# Designing a minibinder for a MarR family protein

The target is a MarR family protein from Paenibacillus sp. yr247.

Target sequence: MKYGIDGIGTSHGDIIYALFKKPRLTMADISKGINKDKSTVTALVDKLVRLGYVTKERDKEDTRVVYVALTHKGSELKPIFESISKEMLDVFYLKNL

Starting binder sequence: DLEFAKFILQLLLIIIRRIASSKEEALKMFEYAEKIVKRRLKISSEEIDSLAESVLEDFEENFD

Co-folded model of the target and the binder:
Amino acid sequence: MKYGIDGIGTSHGDIIYALFKKPRLTMADISKGINKDKSTVTALVDKLVRLGYVTKERDKEDTRVVYVALTHKGSELKPIFESISKEMLDVFYLKNL
Amino acid sequence: DLEFAKFILQLLLIIIRRIASSKEEALKMFEYAEKIVKRRLKISSEEIDSLAESVLEDFEENFD
Repeated sequence: MKYGIDGIGTSHGDIIYALFKKPRLTMADISKGINKDKSTVTALVDKLVRLGYVTKERDKEDTRVVYVALTHKGSELKPIFESISKEMLDVFYLKNL
Repeated sequence: DLEFAKFILQLLLIIIRRIASSKEEALKMFEYAEKIVKRRLKISSEEIDSLAESVLEDFEENFD
């Protein structure tokens, strides 16, 4: 269901993946990286904040800049993702040999 | 936790998109991902099938 069931889509995953590579990104960085407009990115990030996967923090010197970073819960995805990714690839390549 | 599993599947799909040479290959790789996630995160067949259907909806549209 694309409406109102859990509200989680592929773009939320794209944001988390970007944060695995660079653990602190601005909202502008995210908008450019996932090719979505600012209002869309705001909604995506706010959902991730409500679920406890990321935090938002305004830059004290330039309040137009908002940083996004993984929480502990969000960071726990990384080792599990990497382990499962390795197993998936091992299985796939073994089958192709 | 189904929410956690959904994010894991979405993350795995990013890798699949980068590696697969065709939609058919990508779907096969995702089938492996489902089985591994189900086993490791100990979720039911009904639950993983529902999650996979949700995740794949965007995948087919976004695969070039």

All structures and binding effects here are predicted rather than measured, and they may be mistaken.

## The edges of the interface

Trial 1. Do the binder mutations E3D, I16K and Y32H strengthen binding? E3 touches target L51, hydrogen-bonds to Y53 and forms a salt bridge with K73. Binder I16 meets target M88, and Y32 lies against target V91, F92 and K95.

Result: No, predicted binding weakens sharply. The binder has no reliable placement, so its new contacts are unknown. A charge beside greasy M88 is one possible cause.

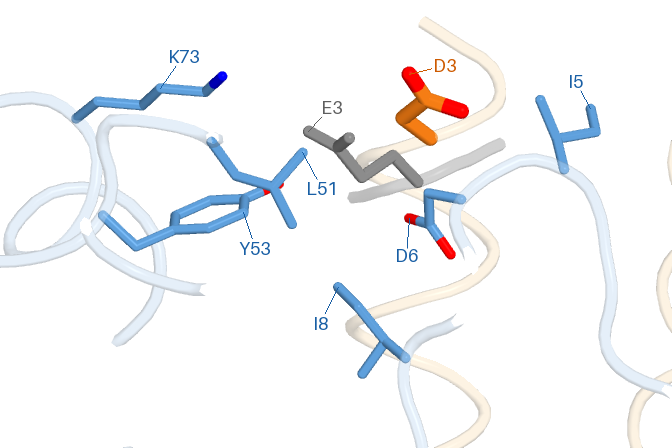
E3D near target L51, Y53 and K73, with the old side chain gray, the new one orange and target residues blue. Here and below, any dashes link polar atoms that lie close in one sampled model; the discussion ignores those that don't recur across predictions.

Trial 2. Is R18L with L41H an upgrade? R18 hydrogen-bonds to target Y17 but sits near the like charge of K21. L41 only grazes target I80.

Result: No, a large predicted downgrade. L18 loses hold of the target, while H41 remains marginal. Losing the Y17 contact may matter, or histidine may disturb the binder's own packing.

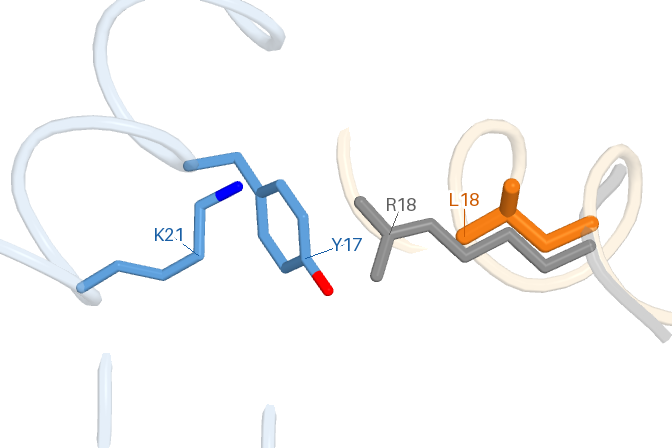
R18L beside target Y17 and K21.

## Along the first helix

Trial 3. Is the binder improved by I8L, R17G and L41N? Binder I8 nestles against target L77, I80 and F81. R17 brushes target T10 and D14, and L41 brushes I80.

Result: It appears not; modelled binding worsens greatly. L8 trades target L77 for I84, and binder K6 and F7 no longer pack against target I8. Glycine may also loosen the helix, but the causes cannot be separated.

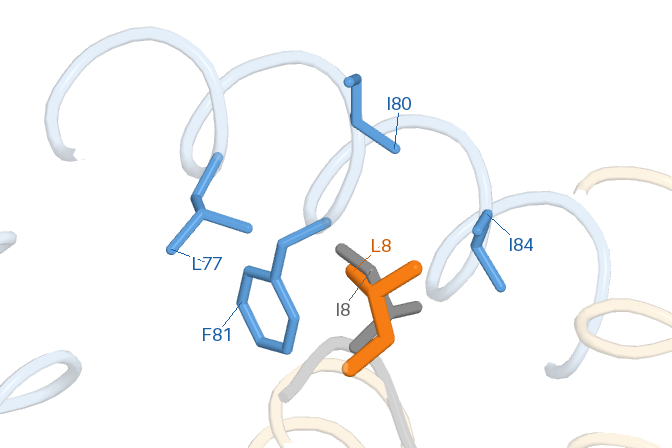
I8L among target L77, I80, F81 and I84.

Trial 4. Do K6W and L12W damage the interface? K6 forms a salt bridge with target D6 and hydrogen-bonds to the backbone of target I8. L12 fits against target F81, I84 and S85.

Result: Yes, binding is expected to suffer badly. W6 keeps the hydrogen bond but loses the salt bridge. W12 reaches target M88, while binder I16 and I19 lose their contacts, suggesting that the large ring crowds its neighbours.

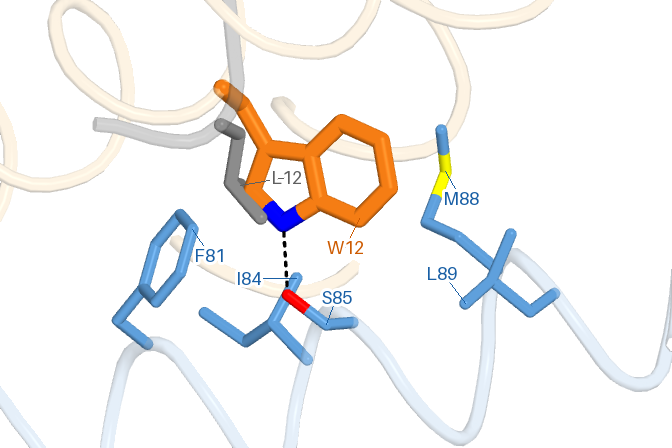
L12W with target F81, I84, S85 and M88.

Trial 5. How does the E3D, L12Q variant compare with the best design so far, still the starting binder? E3 meets target L51, Y53 and K73, and L12 meets F81, I84 and S85.

Result: It is predicted to bind about as well. D3 lets go of L51 but keeps its polar partners, so E3D is unlikely to explain trial 1 alone. Q12 retains leucine's contacts and hydrogen-bonds to S85 and the F81 backbone, perhaps offsetting the cost of burying a polar group. Neither mutation is kept.

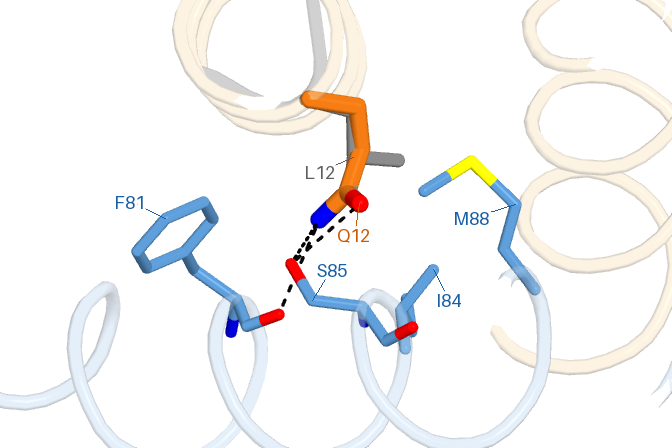
L12Q beside target F81, I84 and S85.

Trial 6. Are I15F and K28E worth making? I15 touches target Y17, F81, M88 and L89, while K28 has no lasting target contact.

Result: Probably, yes. A gain in binding is predicted, and both mutations are carried forward. F15 exchanges Y17 for S85, and E28 rests against target F92. The ring may fill this hydrophobic patch more fully, though either mutation could supply the gain.

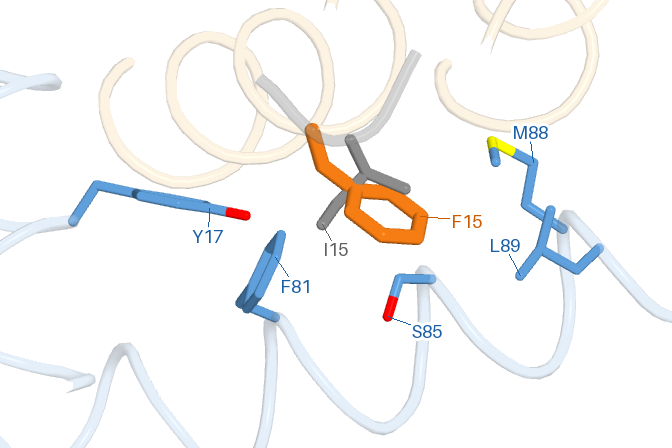
I15F among target Y17, F81, S85, M88 and L89.

## The rim and the second helix

Trial 7. Do E3V and R39H give stronger binding than the best design so far? E3 has polar links to target Y53 and K73, and R39 forms a salt bridge with target E87.

Result: No; computed binding roughly matches it, and neither is kept. V3 touches L51 and Y53, while H39 loses contact. Both salt bridges go, but binder D1 takes over target K73, which may compensate.

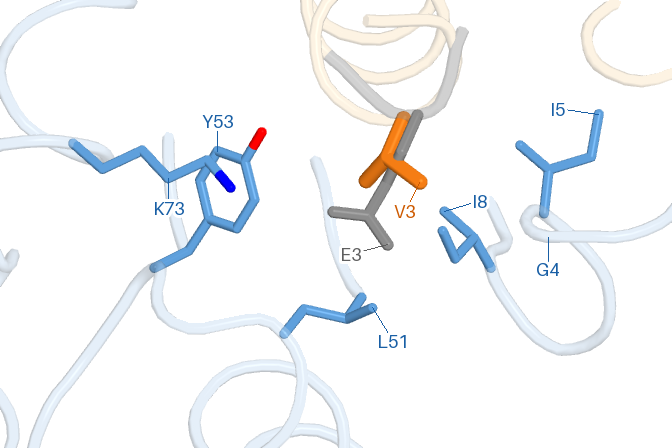
E3V near target L51, Y53 and K73.

Trial 8. Is the combination E25R, Y32I and D58E an upgrade? E25 touches target F92, Y32 covers V91 and F92, and D58 skims target K2, G9 and T10.

Result: No, more of a predicted sidegrade, and it is set aside. R25 still touches F92, I32 adds M88, and E58 hydrogen-bonds to T10. Binder K6 loses its salt bridge, so gains and losses may cancel.

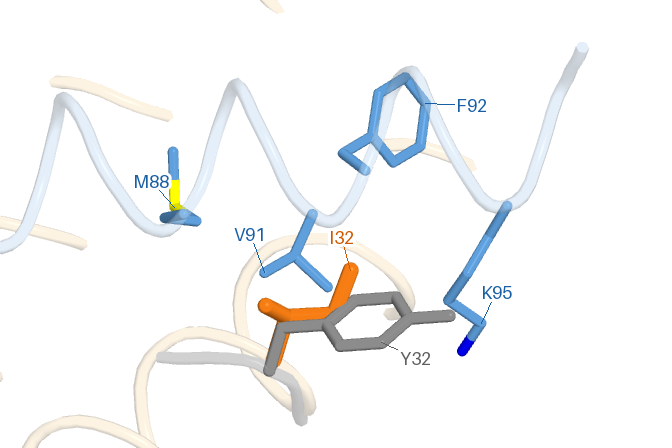
Y32I beside target M88, V91 and F92.

## The hydrophobic centre and its borders

Trial 9. Is the binder improved by L11K and R18K? L11 is enclosed by target I16, Y17, F20, L77 and F81. R18 leans on target Y17.

Result: It appears not; predicted binding falls steeply, with no dependable bound arrangement. L11K is the likelier cause, since it puts a charge in a hydrophobic pocket, whereas R18K is chemically mild.

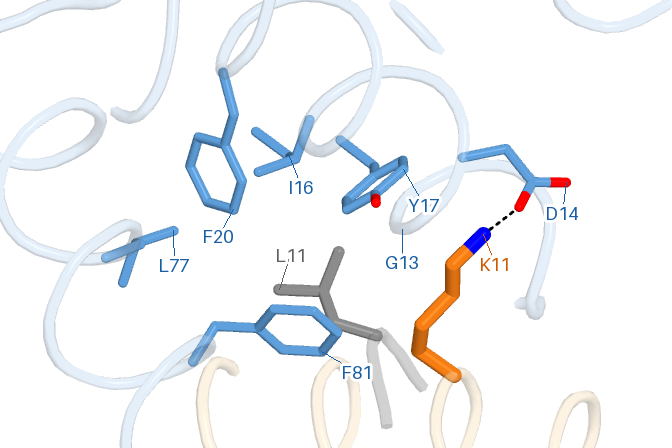
L11K among target I16, Y17, F20, L77 and F81.

Trial 10. Do F4E, Y32E and A33R harm the interface? F4 lies across target E76, L77 and I80. Y32 touches target V91 and F92, and A33 touches M88.

Result: Yes, modelled binding suffers severely. E4 sits near the like charge of E76, E32 loses contact, and R33 stays against M88. Charged groups probably suit these largely nonpolar surfaces poorly.

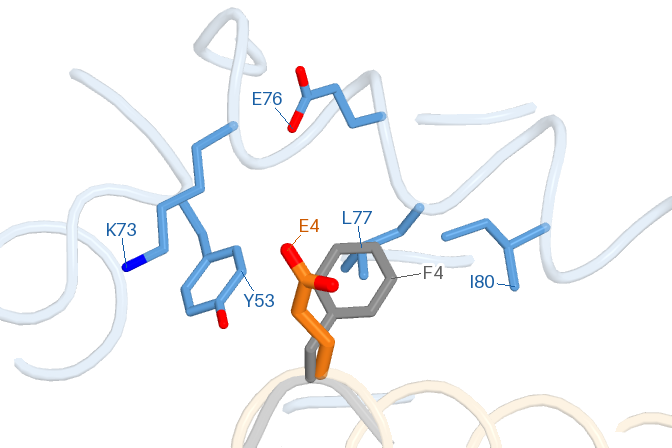
F4E near target E76, L77 and I80.

Trial 11. How does the F15Y, D58E variant bind compared with the best design so far? F15 contacts target F81, S85, M88 and L89, while D58 skims K2, G9 and T10.

Result: It is expected to bind much the same, and is not kept. Y15 preserves the ring's contacts, suggesting room for a hydroxyl. E58 hydrogen-bonds to the T10 backbone without evident benefit.

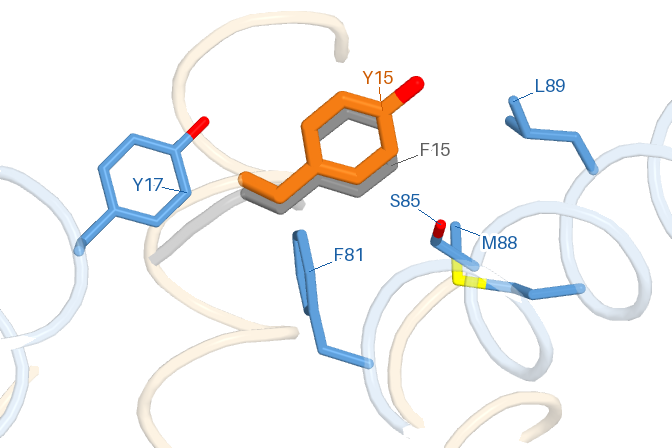
Binder F15Y among target F81, S85, M88 and L89.

## The start of the first helix

Trial 12. Are F4G and V37Q worthwhile? F4 covers target E76, L77 and I80, and V37 touches target I84.

Result: Probably not; binding is predicted to fall. G4 only grazes Y53 and L77, while Q37 still meets I84. Lost ring packing, a more flexible helix or a polar group against I84 could each contribute.

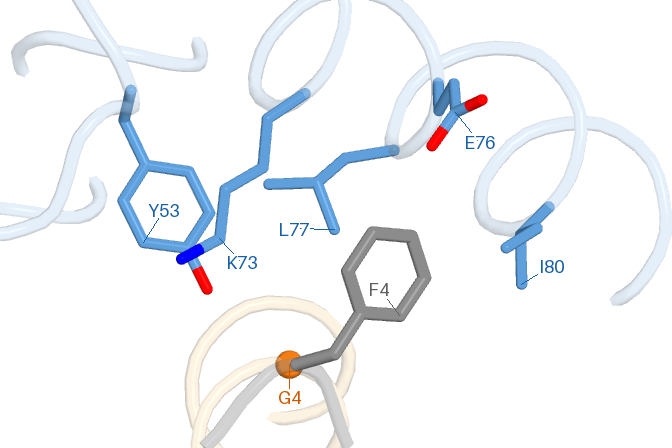
F4G near target Y53, E76, L77 and I80.

Trial 13. Do K6V, I16S and A33K bring about stronger binding? K6 bonds to target D6 and the backbone of target I8. Binder I16 and A33 both touch target M88.

Result: No, computed binding weakens greatly. V6 loses those bonds and touches target I5 instead. S16 scarcely reaches M88, and K33 sets a charged side chain against it. Both the lost bonds and the more polar surroundings of M88 are plausible causes.

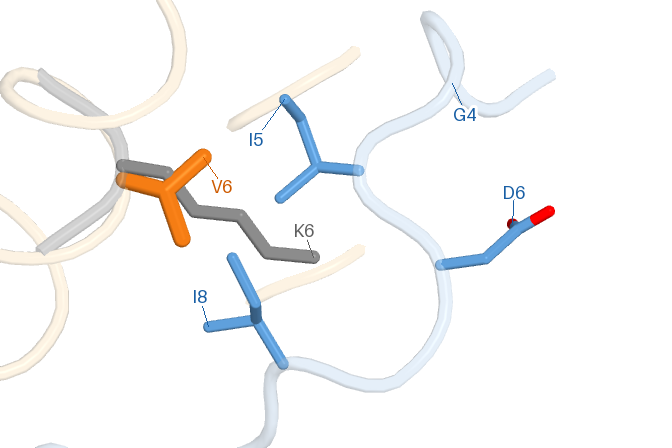
K6V beside target I5, D6 and I8.

Trial 14. Is the set F4L, L12I and R40Y an upgrade? F4 touches target E76, L77 and I80, and L12 touches F81, I84 and S85. R40 hydrogen-bonds to target S83 and forms a salt bridge with E87.

Result: No, a predicted downgrade. L4 loses E76, I12 loses S85, and Y40 lies against I80, S83 and I84 without arginine's polar bonds. Several modest losses may add up.

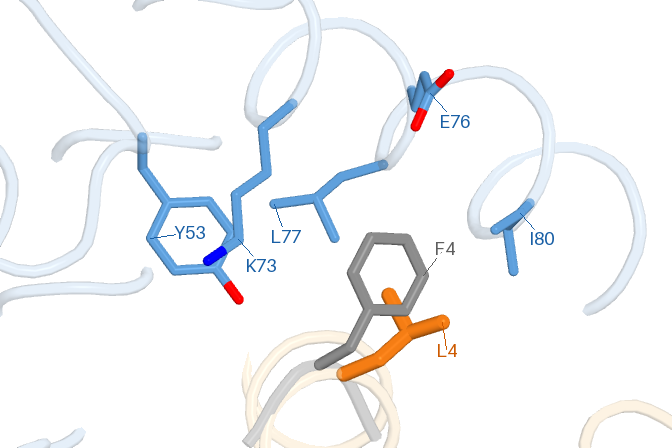
F4L near target E76, L77 and I80.

## The two ends of the binding face

Trial 15. Is the binder improved by E3T, R18K and Y32I? E3 contacts target I8, L51, Y53 and K73. R18 touches target Y17, and Y32 touches V91 and F92.

Result: It appears so; predicted binding rises, and all three are carried forward. T3 touches only Y53, which binder F4 now also reaches. K18 keeps Y17, and I32 adds M88. Better hydrophobic packing may help, but Y32I also appears in trial 8 without a net gain, so the credit is uncertain.

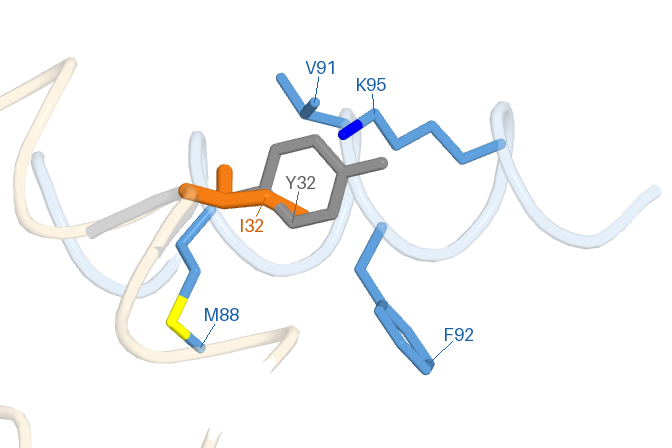
Y32I with target M88, V91 and F92.

Trial 16. Do F4P and F63Y damage the interface? F4 rests on target Y53, E76, L77 and I80, while F63 makes no consistent target contact.

Result: No, modelled binding holds, though neither mutation is kept. P4 just brushes Y53 and L77, and Y63 stays clear of the target. The contacts do not explain this tolerance, although proline often suits a helix's first turn.

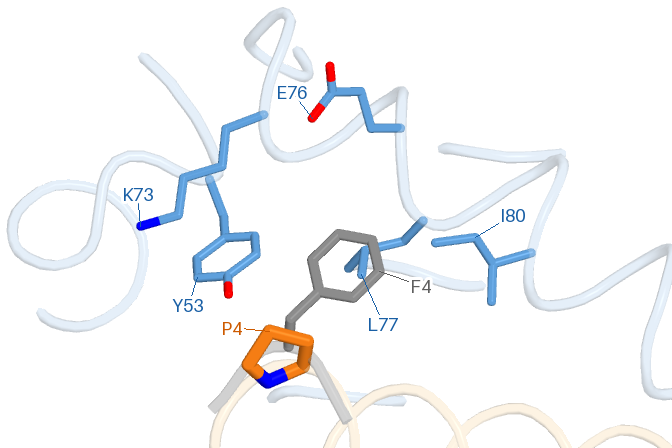
F4P near target Y53, E76, L77 and I80.

## What this target wants from a binder

The best design overall comes from trial 15. It carries E3T, I15F, R18K, K28E and Y32I, and is predicted to bind far better than the starting binder.

Final sequence: DLTFAKFILQLLLIFIRKIASSKEEALEMFEIAEKIVKRRLKISSEEIDSLAESVLEDFEENFD

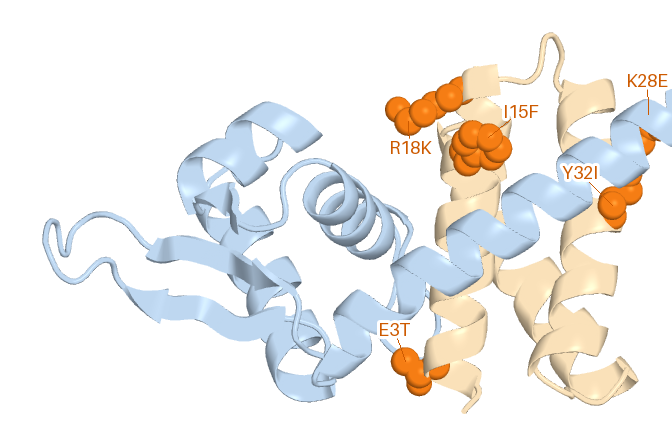
The final complex, with the target pale blue, the binder pale orange and side chains that differ from the start as orange spheres.

The predictions favor a hydrophobic stripe along the binder's first helix. F7, I8 and L11 cover target I16, Y17, F20, L48, L77 and F81, although F7 is never varied. Position 15 suits an aromatic ring, either phenylalanine or tyrosine, and position 12 accepts leucine or glutamine. Nonpolar residues at binder 16, 32, 33 and 36 surround target M88. Phenylalanine works at position 4, but the proline variant suggests that it is not essential.

At the rim, the best design keeps K6 paired with target D6, R40 with target S83 and E87, and a long basic residue at 18 against target Y17. Binder position 3 is permissive, and extra hydrogen bonds from position 58 bring no evident gain.

The predictions argue against charges at binder 4, 11, 16, 32 and 33, tryptophan at 12, glycine within the first helix and polar replacements for L41. Each of these cautions is an inference from mutations made in combination.